Redesigning a nanobody against a ribonuclease P protein

The target is the ribonuclease P protein component from Planctomycetia: MAFRFQKSDRLLTSFEFQRVYESGMHAADDTLVVIVSPNSLAISRLGLAVSRKAGNAVMRNCWKRRIREAFRTTRSDFPIGLDIVVRPRKGGTPDSRLIHQSLSRLINKASKKTDSQSSSGGMTG

The starting nanobody, numbered sequentially along its chain, is: QVQLVESGGGLVQAGGSLRLSCAASGSISDYYIMGWYRQAPGKQRELVAAILDDDEIYYADSVKGRFTLSRDNAKNTVYLQMNSLKPEDTAVYYCNVNQDGSYWGQGTQVTVSS

Predicted complex (target, then binder):
Amino acid sequence: MAFRFQKSDRLLTSFEFQRVYESGMHAADDTLVVIVSPNSLAISRLGLAVSRKAGNAVMRNCWKRRIREAFRTTRSDFPIGLDIVVRPRKGGTPDSRLIHQSLSRLINKASKKTDSQSSSGGMTG
Amino acid sequence: QVQLVESGGGLVQAGGSLRLSCAASGSISDYYIMGWYRQAPGKQRELVAAILDDDEIYYADSVKGRFTLSRDNAKNTVYLQMNSLKPEDTAVYYCNVNQDGSYWGQGTQVTVSS
């Protein structure tokens, strides 16, 4: 299927966000904060938490659009099987280039922390 | 290293109110999530309310409109005002901070009698 960003690629329910908020691993830079948690799926899913503190409606939609575009275009650069919540960093700029650079890097950084947690308790045996 | 001190639980009649507080101390990062979870006997722990580092607040659907989470930013303390309490709200309430791993309080019992 040649698809870009389907409904199944999104975190939709409060329970799905709850799992990430409870135990997800964080990474942040001057542009984004990401939180990741492993899921049991063959895909990674994106949840956006762009609050009113990120700006007016125009600015928030700009953040959302550019984060979704970065997710679609860089998803081969990070692991599958993650539920990923993304927020604008306080004081950050919704620059497409910065968001692209930050998103995959931060997802990979946070994902490595989940691998560390898993290997302490989840190695084969 | 994060330490959490909880208070405010107790027994209350349906329709009543309680206020929980949780103070976090130690090494608090710039990007953390702080809030309240609850667990009733035989049930899975569920998120009640959480406040993010940018002051955005999330509420579970079951408590929205009845519970209010607030934060004293100077003291890393959150308060959960619980109004219009129902027997279904009976649970152990746990304070939580997540910053690259979860830190939990000891839990405080809330019991709502019918």

All structures and binding effects here are computed, and none has been tested experimentally.

Problem: The binder's Glu56, in CDR2, rests against the target's Ser51. What does reversing its charge with E56R do?

Solution: The replacement is computed to be strongly unfavorable, and no reliable complex emerges. Arginine may be repelled by this basic region of the target. The starting design remains the current lead.

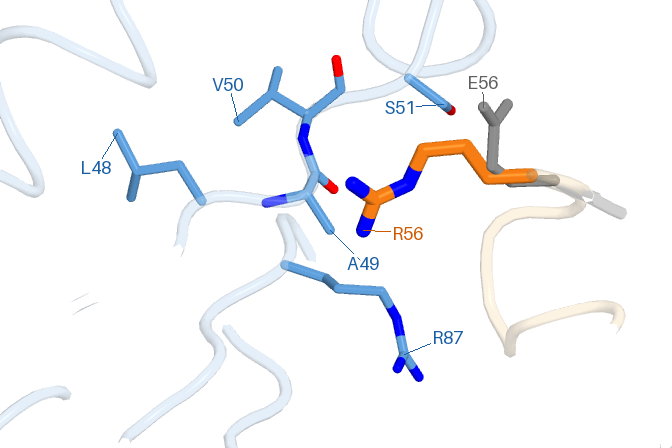
E56R overlaid on the earlier pose near Ser51 and Arg87, with the old side chain gray, the new one orange and target residues blue. Only one of the repeated predictions is pictured each time, with dashes for its possible hydrogen bonds; the text goes by what most predictions agree on, which may be fewer bonds.

Problem: In CDR2, Asp54 only grazes the target's Ser51, Lys53 and Arg87, while Asp55 grazes Lys53. How do D54Y and D55E fare together?

Solution: Predicted binding is about the same, so neither is kept. Tyr54 lies against the target's Lys53, Arg89 and Lys90 and hydrogen-bonds to the Lys90 backbone, while Glu55 forms a salt bridge with Lys53. Added contacts evidently need not bring a gain.

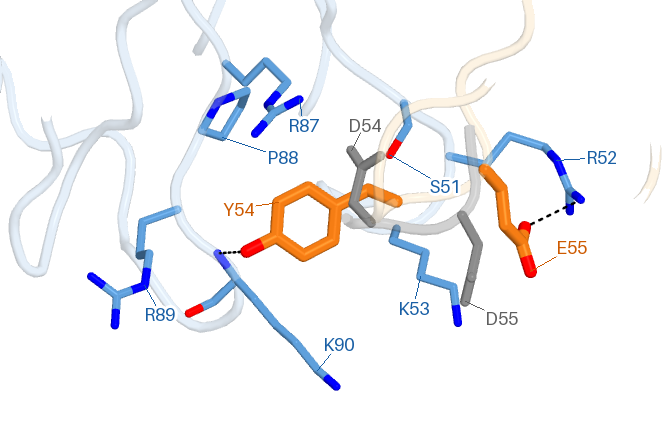
D54Y and D55E beside the target's Lys53, Arg89 and Lys90.

Problem: Tyr31 in CDR1 lies against the target's His26 and Ala28, and Leu52 in CDR2 against its Arg87. What follows from Y31K with L52I?

Solution: The pair is computed to be roughly neutral and is set aside. Ile52 adds contact with the target's Tyr21, but Lys31 brings positive charge near its Arg89. The effects may cancel.

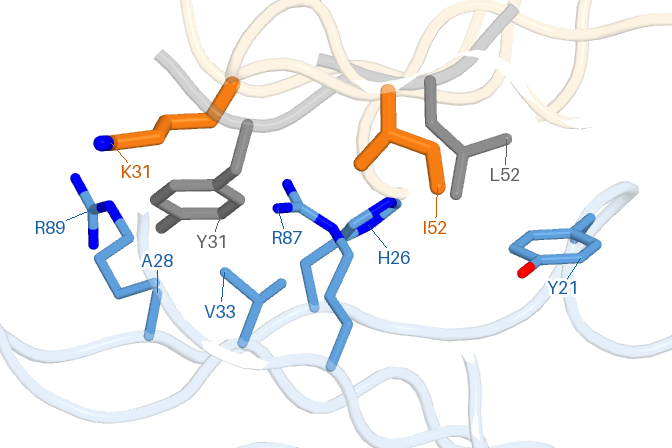
Y31K and L52I with the target's Tyr21, His26, Arg87 and Arg89.

Problem: Asn98 in CDR3 hydrogen-bonds to the target backbone at Tyr21 and Gly24 and touches Glu22, Ser23 and His26. What is the effect of N98V?

Solution: This mutant is predicted to bind far more weakly, and its placement is uncertain. Valine's side chain cannot form hydrogen bonds, which probably costs the binder an anchor.

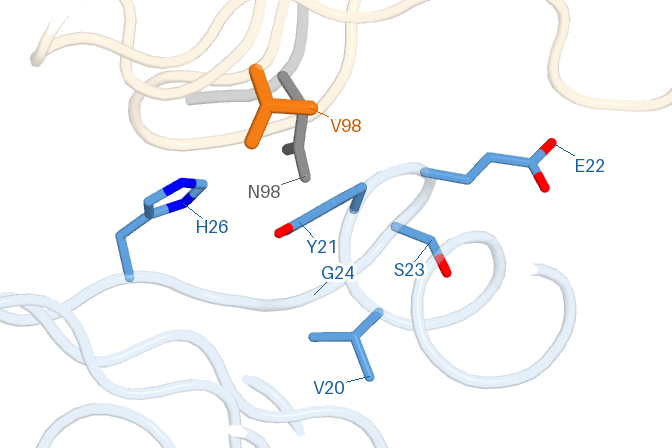
N98V overlaid on the earlier pose near the target's Tyr21 and Gly24.

Problem: The binder's Tyr31 still meets the target's His26 and Ala28, and Leu52 its Arg87. What about Y31V with L52F?

Solution: Much tighter binding is predicted, and this mutant becomes the current lead. Val31 retains His26, while Phe52 contacts both Tyr21 and Arg87. The binder's Asp54 gains a salt bridge to Arg87, and framework residues Tyr37 and Arg45 engage the target's Gln18. An aromatic ring plausibly suits the flat faces of tyrosine and arginine, although neither replacement can be credited alone.

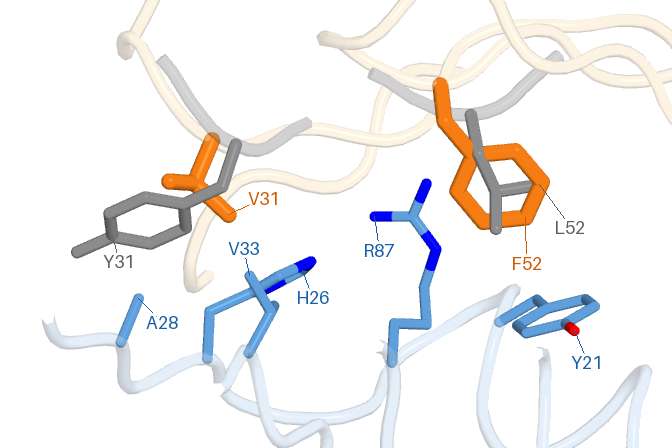
Y31V and L52F with the target's Tyr21, His26 and Arg87.

Problem: In the current lead, Asn98 still bonds to the target backbone at Tyr21 and Gly24. How does leucine, close to asparagine in size, fare in N98L?

Solution: The change is computed to be highly unfavorable, leaving no trustworthy binding arrangement. Similar size apparently cannot substitute for hydrogen bonding.

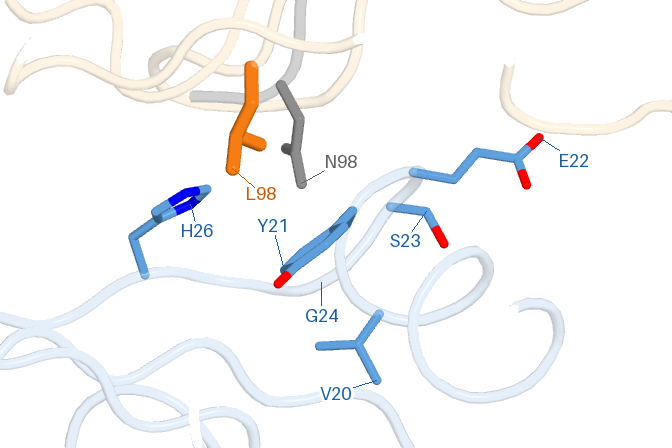
N98L overlaid on the earlier pose beside the target's Tyr21 through Gly24.

Problem: Tyr32 in CDR1 just brushes the target's His26. What happens with Y32P?

Solution: Predicted binding is much weaker. The binder shifts, and Pro32 meets the target's Ala28 and Arg89. Despite some other new contacts, Val31, Ile33 and Tyr37 lose the target's His26, Tyr21 and Gln18, respectively. Proline's constrained backbone may reshape the loop.

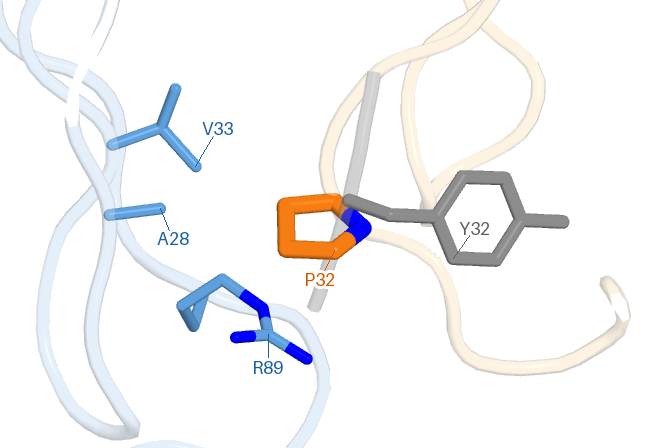
Y32P near the target's Ala28 and Arg89, with the old binder overlaid on the new pose.

Problem: N98Y puts a ring with a hydroxyl where the binder's Asn98 bonds to the target's Tyr21 and Gly24. What results?

Solution: The mutant is predicted to bind far more weakly, with no dependable pose. A single hydroxyl on a rigid ring probably cannot reproduce both backbone bonds.

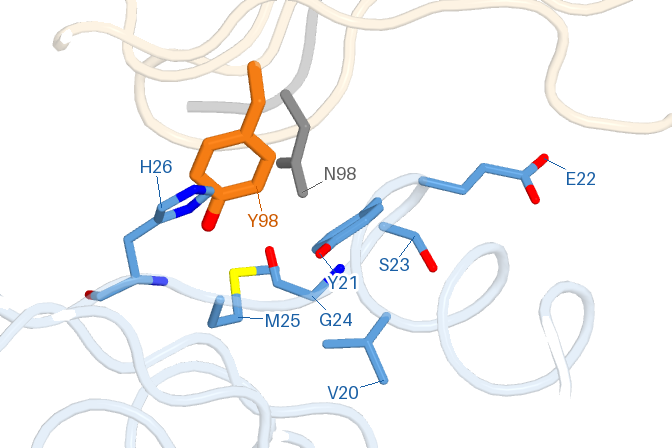
N98Y overlaid on the earlier pose near the target's Tyr21, Gly24 and His26.

Problem: The binder's Asp54 pairs with the target's Arg87 and touches Lys90, while Gly101 in CDR3 skims its Met25. What do D54E and G101A do together?

Solution: They are computed to be strongly unfavorable, and the model cannot place the binder with confidence. A longer acid could misalign the salt bridge, or alanine could restrict CDR3, but the two cannot be separated here.

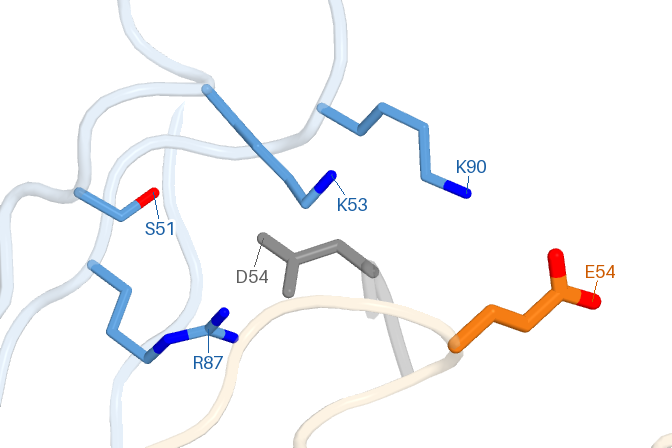
D54E overlaid on the earlier pose near the target's Arg87 and Lys90.

Problem: The binder's Phe52 contacts the target's Tyr21 and Arg87, and Asp55 lightly touches its Lys53. How does F52Y with D55V compare?

Solution: Weaker binding is predicted. Tyr52 keeps Arg87 but trades Tyr21 for Val33, and Val55 rests on Lys53. The binder's Asp54 switches its salt bridge from Arg87 to Lys90. That rearrangement, or having one less acid beside a basic surface, may be responsible.

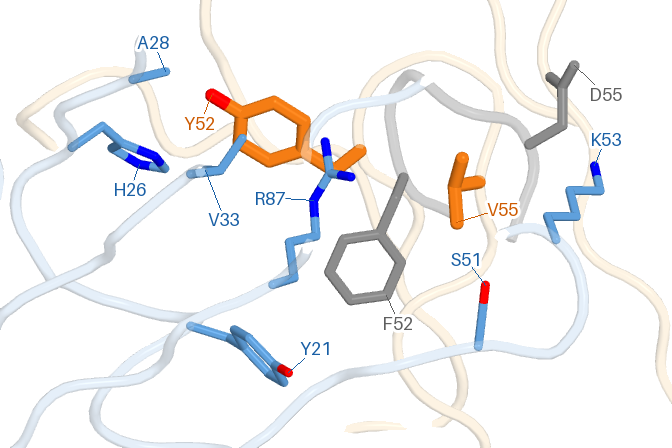
F52Y and D55V with the target's Tyr21, Val33, Lys53 and Arg87.

Problem: In CDR3, Asn96 scarcely reaches the target's Glu22, while Asp100 touches Met25, bonds to the His26 backbone and pairs with Lys113. What comes of N96R with D100Y?

Solution: The combination is computed to be unfavorable. The binder shifts, with Arg96 only brushing Gly24 and His26 and Tyr100 finding no lasting partner. Losing the aspartate's polar contacts is a plausible cause, though Arg96 may contribute.

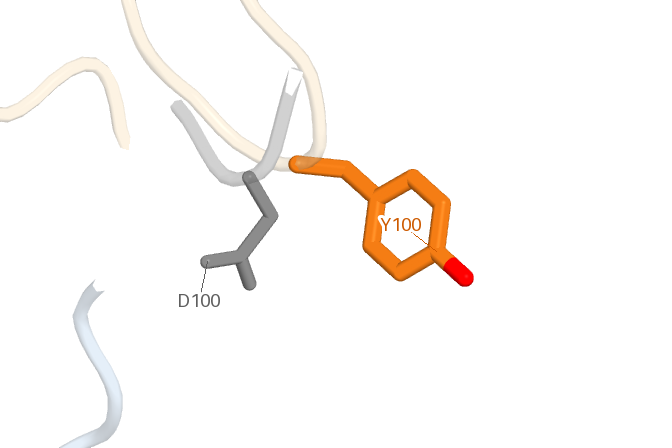
D100Y with the old binder overlaid on the new pose and no target residue close enough to draw.

Problem: In CDR2, Asp53 now hardly touches the target's Arg87, and Tyr58 has no consistent contact. What do D53E and Y58F bring?

Solution: This mutant is predicted to bind more tightly and becomes the current lead. Glu53 forms a salt bridge with Arg87, and Phe58 lightly touches the target's Ser14. Glutamate's extra reach may explain the gain, but its share is not isolated.

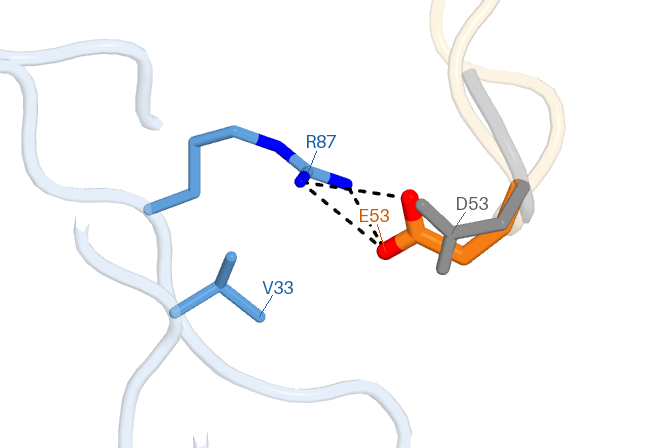
D53E beside the target's Val33 and Arg87.

Problem: The binder's Phe52 lies against the target's Tyr21 and Arg87, and Asn98 bonds to the backbone of Tyr21 and Gly24. What if F52D is combined with N98L?

Solution: Binding is predicted to be far weaker, with no credible complex. N98L was already very unfavorable alone, so this says little about aspartate at 52.

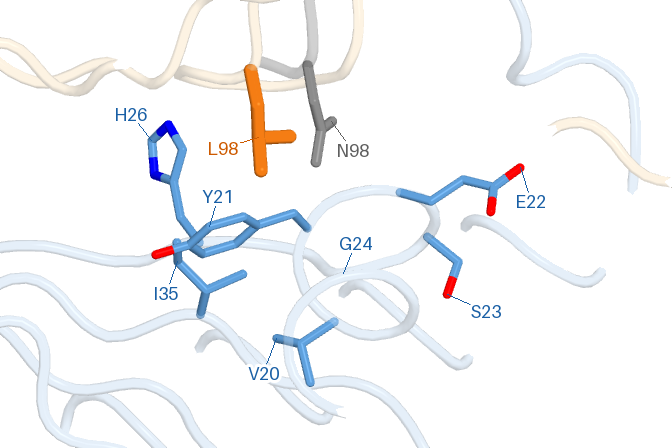
N98L near the target's Tyr21, Gly24 and His26.

Problem: Besides its two backbone bonds, the binder's Asn98 touches the target's Glu22, Ser23 and His26. How does the long, charged side chain of N98R fare?

Solution: The replacement is computed to be favorable and joins the current lead. Arg98 preserves the bonds to Tyr21 and Gly24 and the contact with His26. The binder shifts, bringing its Tyr32 against the target's Ala28, Val33 and Arg89, while Val31, Ile33 and Tyr37 release His26, Tyr21 and Gln18. Like asparagine, and unlike valine, leucine or tyrosine, arginine can donate several hydrogen bonds, which seems to be what this site requires.

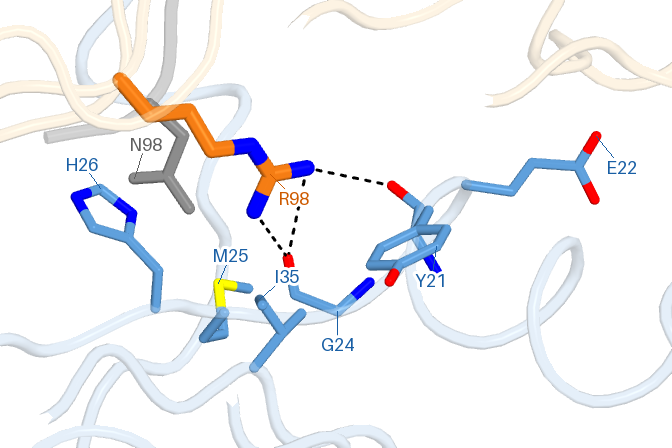
N98R near the target's Tyr21, Gly24 and His26, with the old binder overlaid on the new pose.

Problem: The binder's Phe52 still contacts the target's Tyr21 and Arg87, and Ser102 in CDR3 grazes its His26. What is the effect of F52Y with S102D?

Solution: Much weaker binding is predicted. Tyr52 keeps both partners and adds Ile35, while Asp102 has no stable contact. The binder moves, losing Tyr37's bond to the target's Tyr21 backbone and Phe58's contact with Phe17. Both mutants containing Tyr52 fare worse, which casts suspicion on its hydroxyl, but each carries a second replacement.

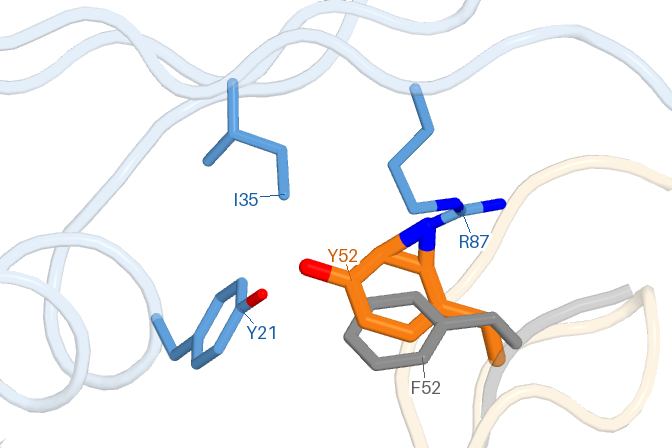
F52Y with the target's Tyr21, Ile35 and Arg87.

Problem: Ile33 in CDR1 rests on the target's Ile35, and Asp55 in CDR2 is at the edge of its Lys53. What do I33P and D55N do?

Solution: The pair is computed to be strongly unfavorable. In a shifted pose, Pro33 meets His26 and the backbone of Asn55 bonds to Lys53. The binder's Tyr32 loses the target's Val33 and Arg89. Proline may again distort CDR1, though the lost charge could also matter.

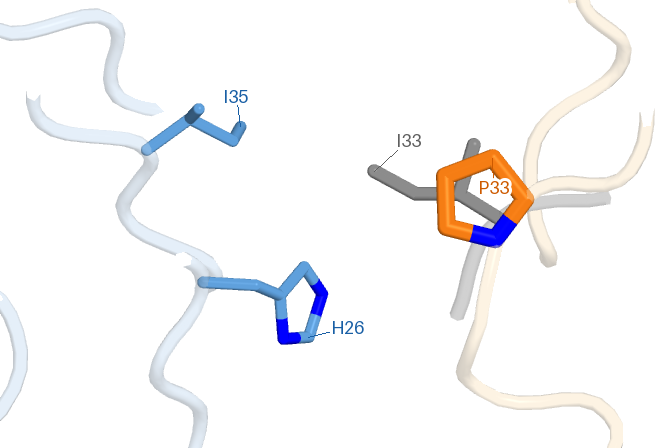
I33P near the target's His26 and Ile35.

The best design overall carries Y31V, L52F, D53E, Y58F and N98R. It has a confidently modeled interface and is predicted to bind far more tightly than the start.

Its sequence is: QVQLVESGGGLVQAGGSLRLSCAASGSISDVYIMGWYRQAPGKQRELVAAIFEDDEIFYADSVKGRFTLSRDNAKNTVYLQMNSLKPEDTAVYYCNVRQDGSYWGQGTQVTVSS

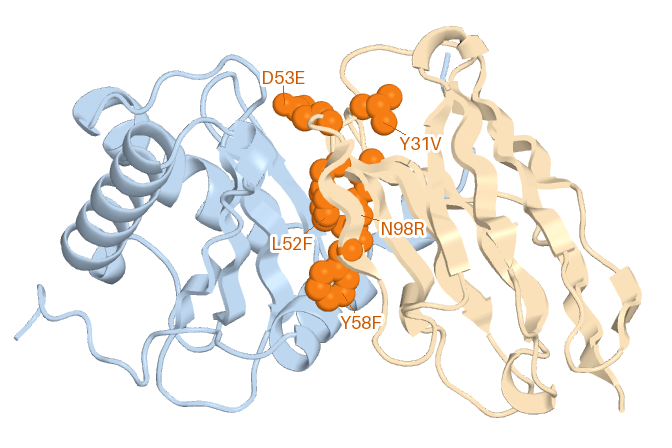
The final complex, with the target pale blue, the binder pale orange and the changed side chains as orange spheres.

What does this target want from a binder? The predictions favor a side chain at 98 that donates hydrogen bonds to the target backbone at Tyr21 and Gly24, with arginine ahead of asparagine. They also favor a design with aromatic and hydrophobic contacts: Phe52 on the target's Tyr21 and Arg87, Phe58 along the helix from Ser14 to Tyr21, Tyr32 on Ala28, Val33 and Arg89, and Ile33 on Ile35. Framework residues Tyr37 and Leu47 also hold that helix.

Acidic residues appear to suit the target's basic patch. In the final model, the binder's Asp30 and Glu53 pair with Arg89, Asp54 pairs with Arg87, and Glu56 rests on Ser51.

The predictions argue against arginine at 56, proline at 32, and valine, leucine or tyrosine at 98. Proline at 33, tyrosine at 52 and the loss of Asp100 also look risky, although each appears only alongside another replacement.